User: The target is an FHA domain-containing protein from Geodermatophilaceae.

Target sequence: MDQLTGVLVRGRRPPLGLVVLDTGSTFVLDDDYLLGRDPENDPEVREGRLRPLRLDDNSGTMSRAHLEIRLQGWDVAVVDRGSANGTYVAAPGQQGWSAVVPQQPFVLGAGTQVGIGRRTFTFESPHGRL

Starting nanobody, numbered sequentially: QVQLVESGGGSVQPGESLRLSCQASGRISRILATAWYRQAPGKQRELVARILANGVTTYGDSAWGRFTISRDNTRNTVYLQMTSLNVEDTAVYYCNGVVILLGSSGPPEFYWGRGTQVTVSS

In silico complex, binder last:
């Protein structure tokens, strides 16, 4: 069961959208996150700059600290932390997936699918025209 | 099904060069990324170099200034040119490919080769 109240941080800003996981679970984007198989010991998490979001990964294809999700003004961006298998994106209505450049911010459009190992999520925006 | 086959490994003396090749074959629609990893005895597997479909390259710390990754798209082959080799470069070198299979809309699939041994000894 996704624990929205356990994941929901009492953020200082309105959410910029939702993450819809491949499992169907959702969570709101109201802060900066570090996604991975075991992100809690990452220095940025310990120092409080990123909130951890642990995703189960039975396949072993996701890195412990794989992907940052960052709120940059009104934009939502992802940053691959130099993951072992990389991070991949597919925009809605576009054919094909592409790799993001590691450690370089990639701004997500509404409806973009993001692959981290064999796990995926979709970014949904409350402002569909963004 | 996709197969990655490494070649070009061998034994060399310190200071010498080797060129590794990774050839991809099978039911491939597109290769999104190809990477070289290595694993020395008693160590964890580590990234050596990666090249993305758009040509962007990334290098691990072990490759700093000495190794070059390149690609021949017409042959689905990726190369790792290694220069100034030293004993610490002794390892099994693995090719990793991130692939969209023929007939698939995604998400990508991940493949590993069996590896090729590089041994640097005086």
């Amino acid at each position: 069961m996704d624990q929205l109240t356990g994941v929901l941080v009492r953020g200082r800003r309105p959410p910029l959208g939702l993450v819809v996981l491949d499992t169907g679970s959702t969570f709101v984007l109201d802060d900066d996150y570090l996604l991975g198989r075991d992100p809690e010991n990452d220095p940025e998490v310990r120092e409080g700059r990123l909130r951890p979001l642990r995703l189960d990964d039975n396949s072993g294809t996701m890195s412990r600290a794989h992907l940052e999700i960052r709120l940059q003004g009104w934009d939502v961006a992802v940053v691959d932390r130099g993951s072992a298998n990389g991070t991949y994106v597919a925009a809605p209505g576009q054919q094909g997936w592409s790799a993001v450049v590691p450690q370089q911010p990639f701004v997500l459009g509404a409806g973009t699918q993001v692959g981290i190992g064999r796990r995926t999520f979709t970014f949904e925006s409350p402002h569909g025209r963004l | 099904q996709v197969q990655l086959v490494e070649s070009g490994g061998g034994s060399v003396q310190p200071g010498e060069s080797l060129r590794l090749s990774c050839q991809a074959s099978g039911r491939i629609s597109r290769i999104l990324a190809t990477a070289w990893y290595r694993q020395a005895p008693g160590k964890q597997r580590e990234l050596v170099a990666r090249i993305l479909a758009n040509g962007v390259t990334t290098y691990g710390d072990s490759a700093w200034g000495r190794f070059t990754i390149s690609r021949d798209n017409t042959r689905n082959t990726v190369y790792l040119q290694m220069t100034s080799l030293n004993v610490e470069d002794t390892a099994v070198y693995y090719c990793n490919g991130v692939v969209i299979l023929l007939g698939s809309s995604g998400p990508p699939e991940f493949y590993w080769g069996r590896g090729t041994q590089v041994t640097v000894s005086s």

Advisor: All structures and binding changes discussed here are computed predictions, with no measurement to confirm them.

User: How does A33S/R50K fare?

Advisor: It is superior by the score and becomes the running best. In the binder's CDR2, Arg50 hydrogen-bonds to the backbone of target Ser83 and Ala84; lysine keeps only the Ser83 bond. In CDR1, Ala33 grazes target Tyr88, while serine makes no lasting contact. Binder Thr58, Asn96 and Phe110 gain contacts with target Pro102, Asn85 and Thr61, respectively. These may explain the improvement, but neither mutation can be credited alone.

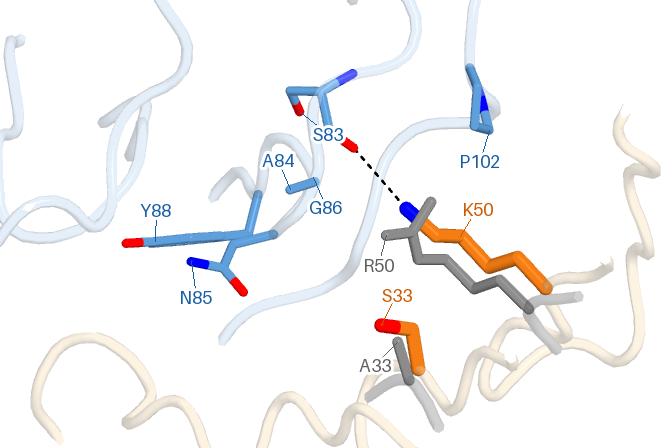
A33S/R50K near target Ser83, Ala84 and Tyr88, with old side chains gray, new ones orange and target residues blue. Dashes in these pictures mark polar contacts in a single prediction; some don't hold up in repeat predictions, and the text doesn't count them.

User: What about L52Q/V56Y in CDR2?

Advisor: This candidate is inferior by the score. Binder Leu52 lies against target Ala99 and Val101; glutamine trades the Val101 contact for a hydrogen bond to Val100's backbone. Binder Val56 touches target Val101, and tyrosine also reaches Pro102. However, binder Thr58 loses target Pro102 and binder Phe110 loses target Thr61, perhaps outweighing the additions.

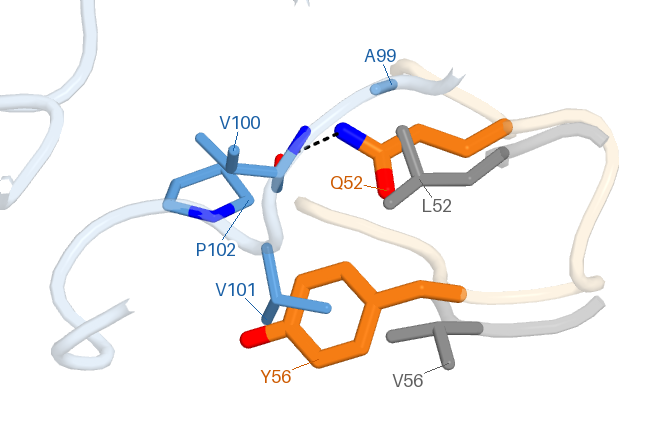
L52Q/V56Y beside target Ala99, Val100, Val101 and Pro102.

User: And F110L in CDR3?

Advisor: By the score, it is far inferior. Binder Phe110 nestles among target Thr61, Asn85, Tyr88, Gly117 and Arg118. With leucine, the nanobody sits differently and this residue meets target Gly96 and Trp97 instead. The broad aromatic ring probably anchors the original arrangement.

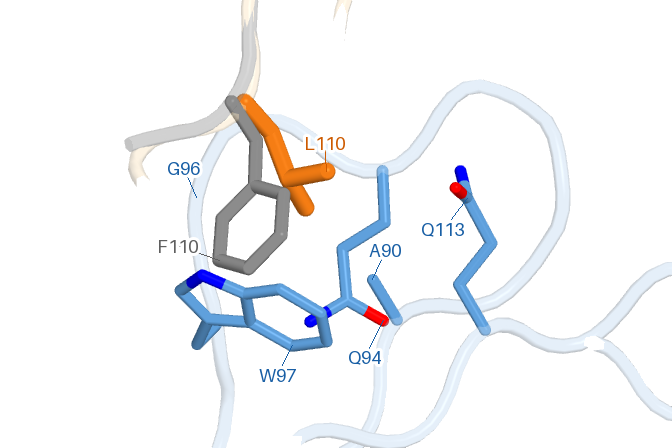
F110L with target Gln94, Gly96 and Trp97.

User: What does L32F do in CDR1?

Advisor: It is far inferior by the score. Binder Leu32 rests against target Tyr88 and Trp97, whereas phenylalanine leaves no reliably predicted complex. A rigid ring may fit poorly beside those two aromatics.

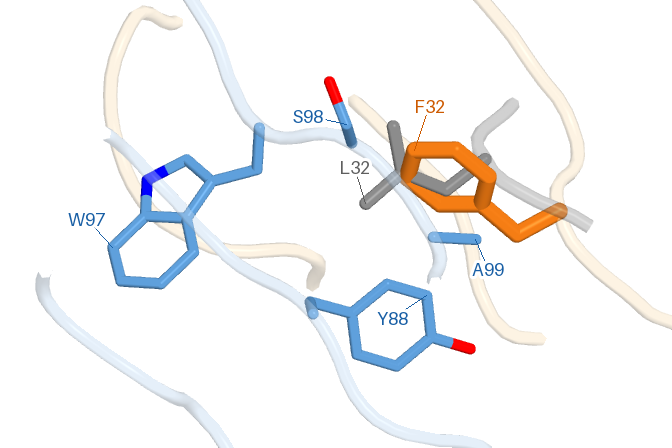
L32F beside target Tyr88 and Trp97.

User: How about L32K/S105G?

Advisor: The pair proves far inferior by the score, and the binder's placement becomes uncertain. Lysine puts a charge where binder Leu32 meets the target's aromatic rings, a plausible cost. Glycine may also loosen CDR3, where Ser105 only brushes target Trp97.

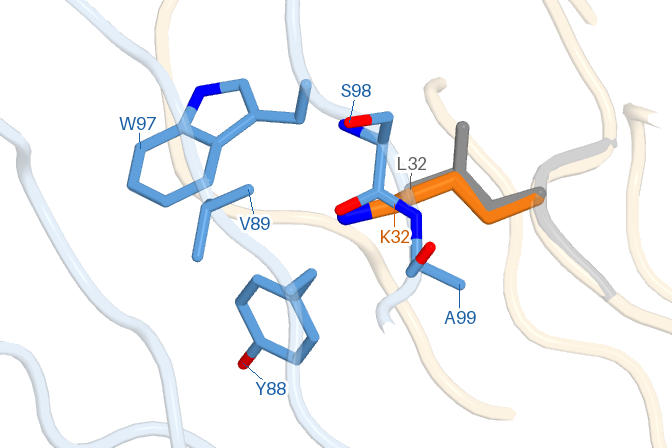
The L32K part of the pair, near target Tyr88 and Trp97.

User: What happens with L32A?

Advisor: This too is far inferior by the score, with no dependable binding arrangement. Alanine is probably too short to replace leucine against target Tyr88 and Trp97. Together with phenylalanine, it suggests that shape matters here as well as hydrophobicity.

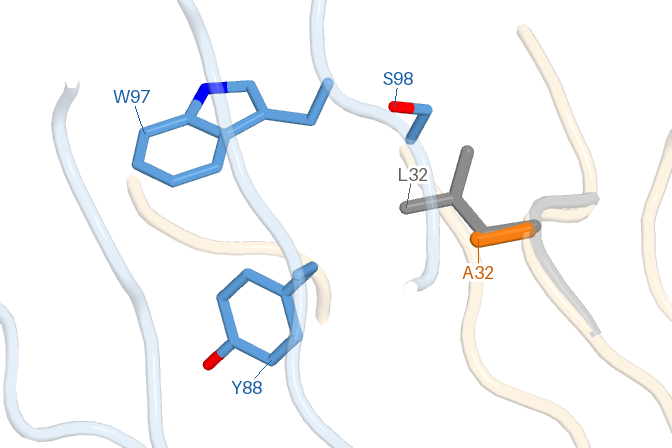
L32A alongside target Tyr88 and Trp97.

User: And K50G?

Advisor: By the score, the candidate is far inferior. Glycine removes the binder side chain that hydrogen-bonds to target Ser83's backbone, and the complex cannot be modelled with confidence. Added flexibility could also contribute.

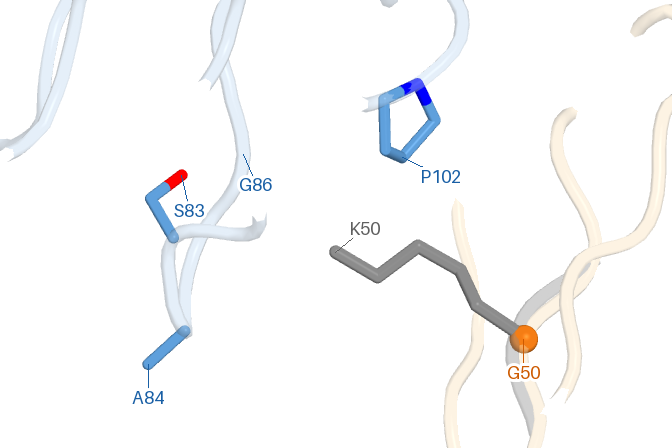
K50G near target Ser83, Ala84 and Gly86.

User: How does L32Q/N96D compare?

Advisor: It comes out far inferior by the score, without a trustworthy docking. Glutamine makes binder position 32 polar beside target Tyr88 and Trp97, while aspartate puts a charge where binder Asn96 hydrogen-bonds to target Asn85. Either could be responsible.

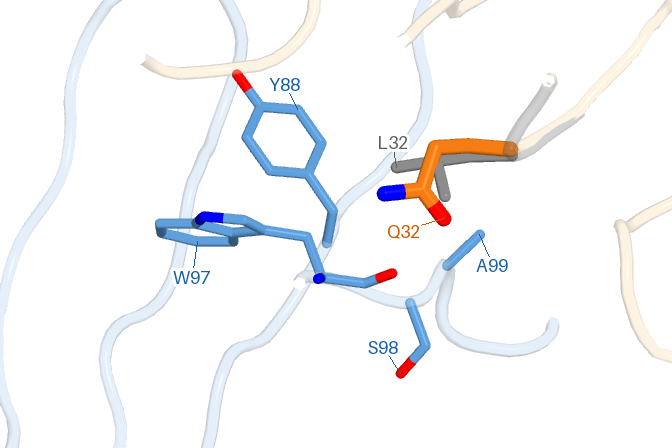
The L32Q mutation next to target Tyr88 and Trp97.

User: What about G106E/P107W in CDR3?

Advisor: The combination is far inferior by the score. Binder Gly106 has a backbone hydrogen bond to target Trp97; glutamate only skims Gly96 and Trp97. Binder Pro107 touches target Trp97 and Thr120, and tryptophan adds Gly115 and Arg118, but binder Ile100 loses Trp97. The missing hydrogen bond or the extra bulk may offset that wider reach.

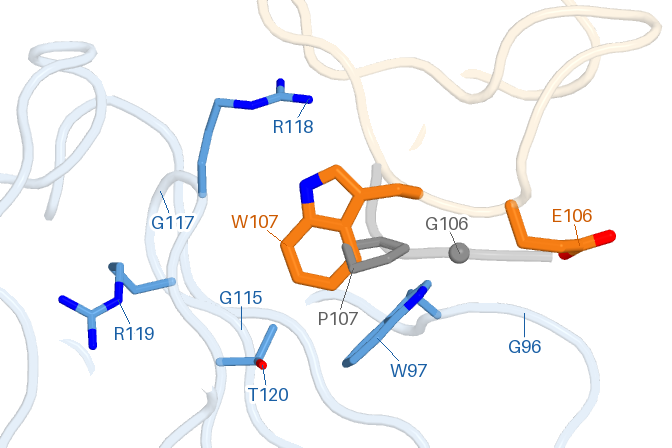
G106E/P107W with target Trp97, Gly115, Arg118 and Thr120.

User: And R30G/F110L?

Advisor: It is far inferior by the score, and no clear placement emerges. Glycine removes the CDR1 arginine that hydrogen-bonds to target Trp97's backbone, and leucine replaces the ring at binder position 110. F110L is already costly alone, so the effect of R30G is unknown.

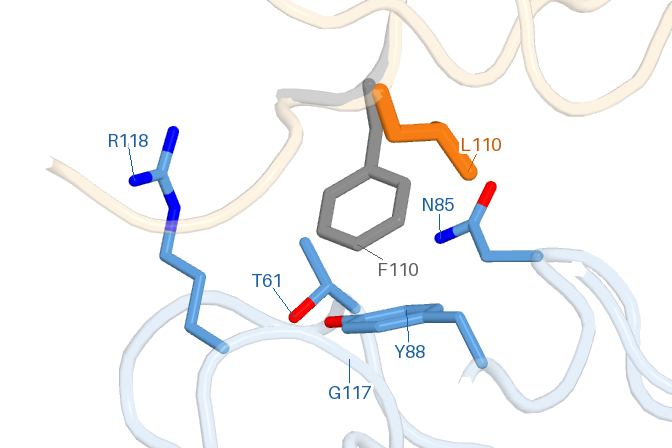
F110L amid target Thr61, Asn85, Tyr88, Gly117 and Arg118.

User: What comes of V98I/G106N?

Advisor: A candidate far inferior by the score, with an uncertain structure for the complex. Binder Val98 sits against target Asn85, where isoleucine might crowd. Asparagine may restrict the CDR3 backbone where Gly106 bonds to target Trp97. The two effects cannot be separated.

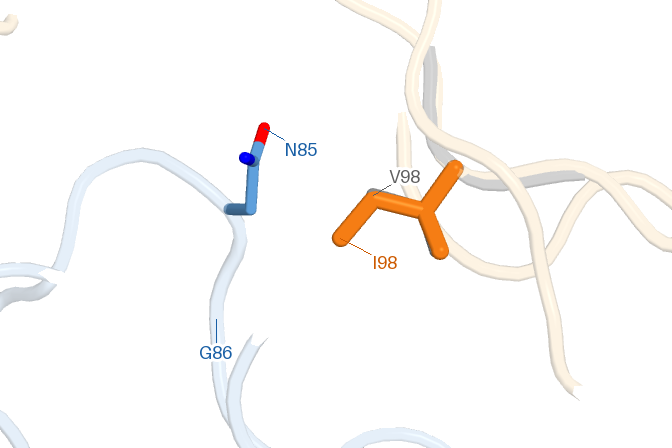
V98I beside target Asn85 and Gly86.

User: How does P107Y fare?

Advisor: It is superior by the score and becomes the running best. Tyrosine keeps proline's contacts with target Trp97 and Thr120, adds Gly115 and hydrogen-bonds to Gly117's backbone. A ring with a polar tip seems to suit this patch, enough to offset binder Ile100 losing target Trp97.

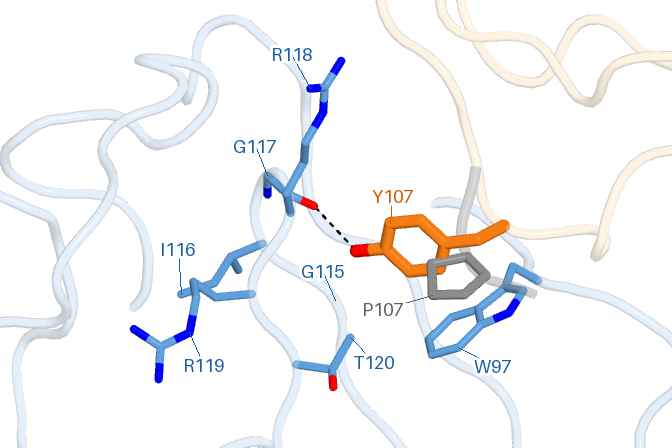
P107Y among target Trp97, Gly115, Gly117 and Thr120.

User: What about V56I/Y107L?

Advisor: By the score, this is far inferior. Isoleucine at binder position 56 touches target Val101 just as valine does. Leucine at 107 retains only target Trp97, giving up Gly115, Thr120 and the Gly117 hydrogen bond. That loss is the likelier cause, though it is not isolated.

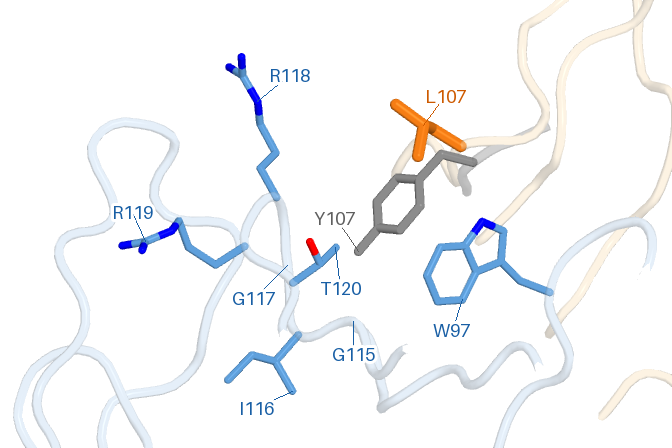
Y107L with target Trp97, Gly115, Gly117 and Thr120.

User: And K50F?

Advisor: It is far inferior by the score and yields no convincing complex. Phenylalanine cannot supply lysine's hydrogen bond to target Ser83. Since glycine fares similarly, binder position 50 seems to need a long, positively charged hydrogen-bond donor.

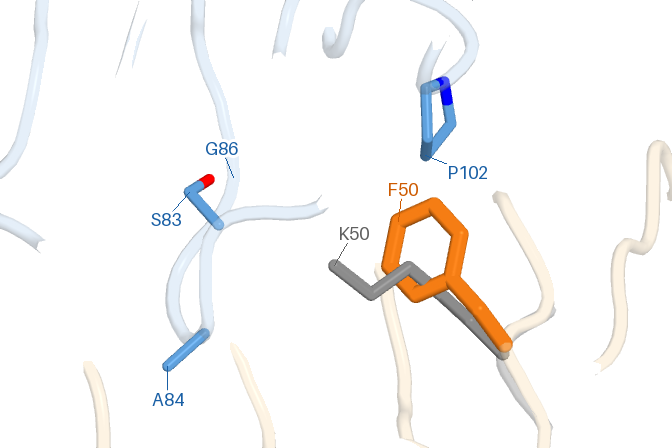
K50F close to target Ser83 and Ala84.

User: How does R30F/Y107R do?

Advisor: The pair is far inferior by the score, leaving the binder's position unresolved. Binder Arg30 has only a faint contact with target Trp97 in the running best. Arginine at 107 removes a well-connected ring and brings positive charge near target Arg118, a plausible cause, though R30F may contribute.

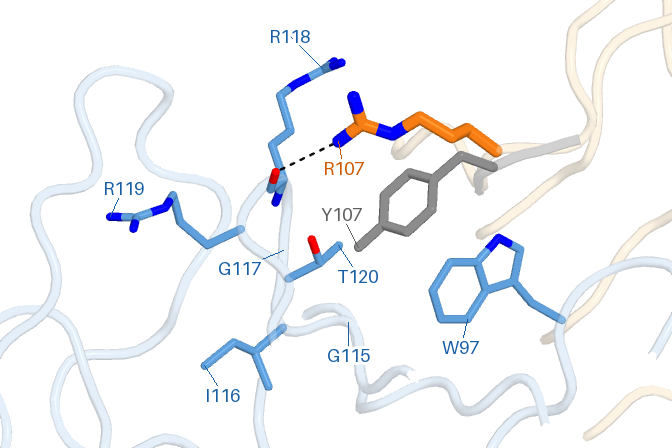
Y107R near target Trp97, Gly117 and Arg118.

User: What about Y107W/F110I?

Advisor: By the score, it is far inferior. The nanobody moves to another surface: binder Trp107 meets target Pro15, Leu16, Gly17 and Pro126, while binder Ile110 meets target Leu18 and Thr26. Replacing both CDR3 aromatics at once probably undoes their fit around target Gly117.

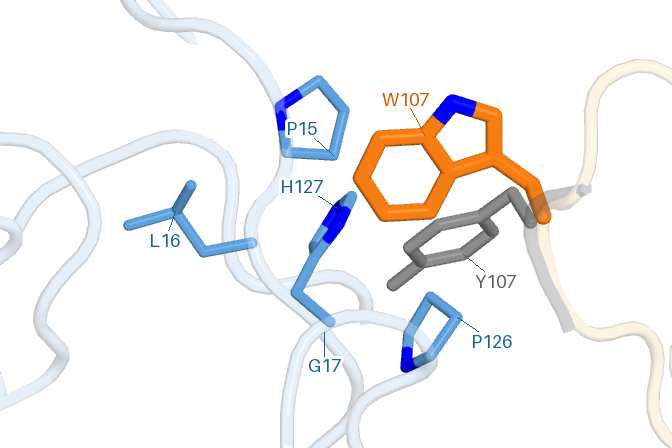
Y107W with target Pro15, Leu16, Gly17 and Pro126.

User: And T58V/V98A?

Advisor: This candidate is superior by the score and becomes the running best. In CDR2, valine keeps threonine's contact with target Pro102, now with a wholly nonpolar side chain. Binder Val98 touches target Asn85 and Tyr88; alanine keeps only Tyr88. Binder Tyr107 gains a hydrogen bond to target Ile116's backbone, and binder Phe110 regains target Tyr88. The smaller alanine might let CDR3 settle closer, but either mutation could account for the gain.

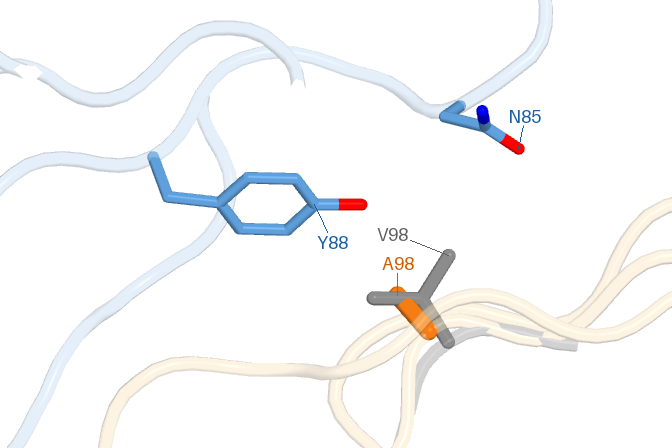
V98A beside target Asn85 and Tyr88.

User: What does Y107D do?

Advisor: It is far inferior by the score, with no reliable placement. Short, charged aspartate probably cannot cover target Trp97, Gly115 and Thr120 or reproduce tyrosine's hydrogen bonds to the backbone of Ile116 and Gly117.

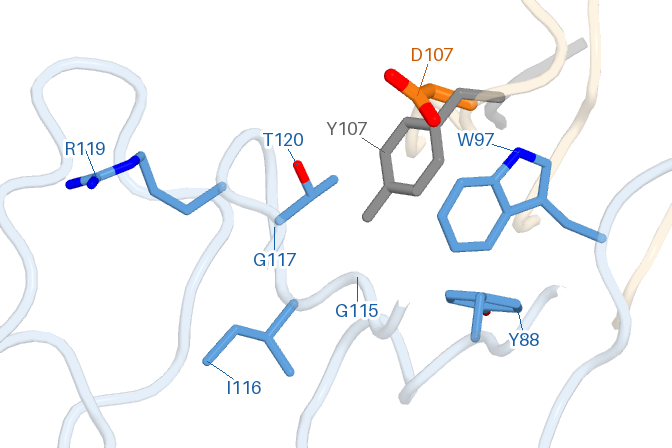
Y107D with target Trp97, Gly115, Ile116, Gly117 and Thr120.

User: Which design is best overall?

Advisor: The one carrying A33S/R50K/T58V/V98A/P107Y. It is far superior to the start by the score, and its interface is predicted with confidence.

Final sequence: QVQLVESGGGSVQPGESLRLSCQASGRISRILSTAWYRQAPGKQRELVAKILANGVTVYGDSAWGRFTISRDNTRNTVYLQMTSLNVEDTAVYYCNGAVILLGSSGYPEFYWGRGTQVTVSS

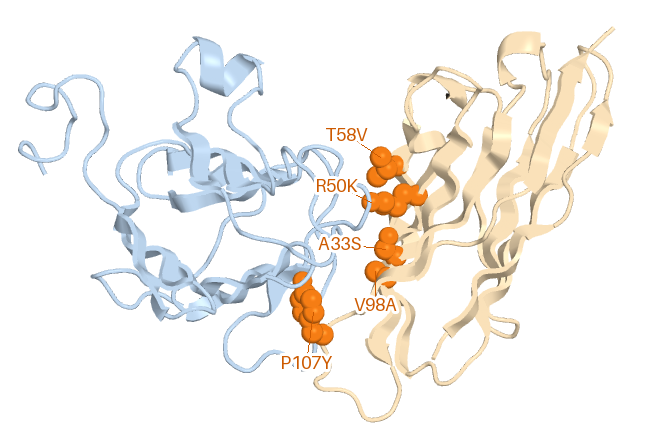
The whole final complex, with the target pale blue, the binder pale orange and side chains differing from the start as orange spheres.

User: What does this target want from a binder?

Advisor: The predictions favor hydrophobic cover for target Tyr88 and Trp97, supplied by binder Leu32 and a CDR3 carrying Tyr107, Pro108 and Phe110. Tyrosine at 107 combines a ring with hydrogen bonds to the target's backbone, while phenylalanine at 110 spans target Thr61, Asn85, Tyr88 and Gly117.

Around this core, aliphatic binder residues Leu52, Val56 and Val58 cover target Ala99, Val101 and Pro102, and a small Ala98 fits against target Tyr88. Binder Tyr37 hydrogen-bonds to the backbone of target Ser83 and Ala84, binder Asn96 bonds to target Asn85, and binder Glu109 forms a salt bridge with target Arg118. These supporting residues are not tested singly. Lysine is favored at binder position 50, although it shows no steady contact in the final model.

The predictions argue against shrinking Leu32 or making it aromatic, glycine or phenylalanine at 50, aspartate at 107 and leucine at 110. Polar residues at 32, replacements for Gly106, and leucine, arginine or tryptophan at 107 also look unfavorable, though that evidence comes only from paired mutations.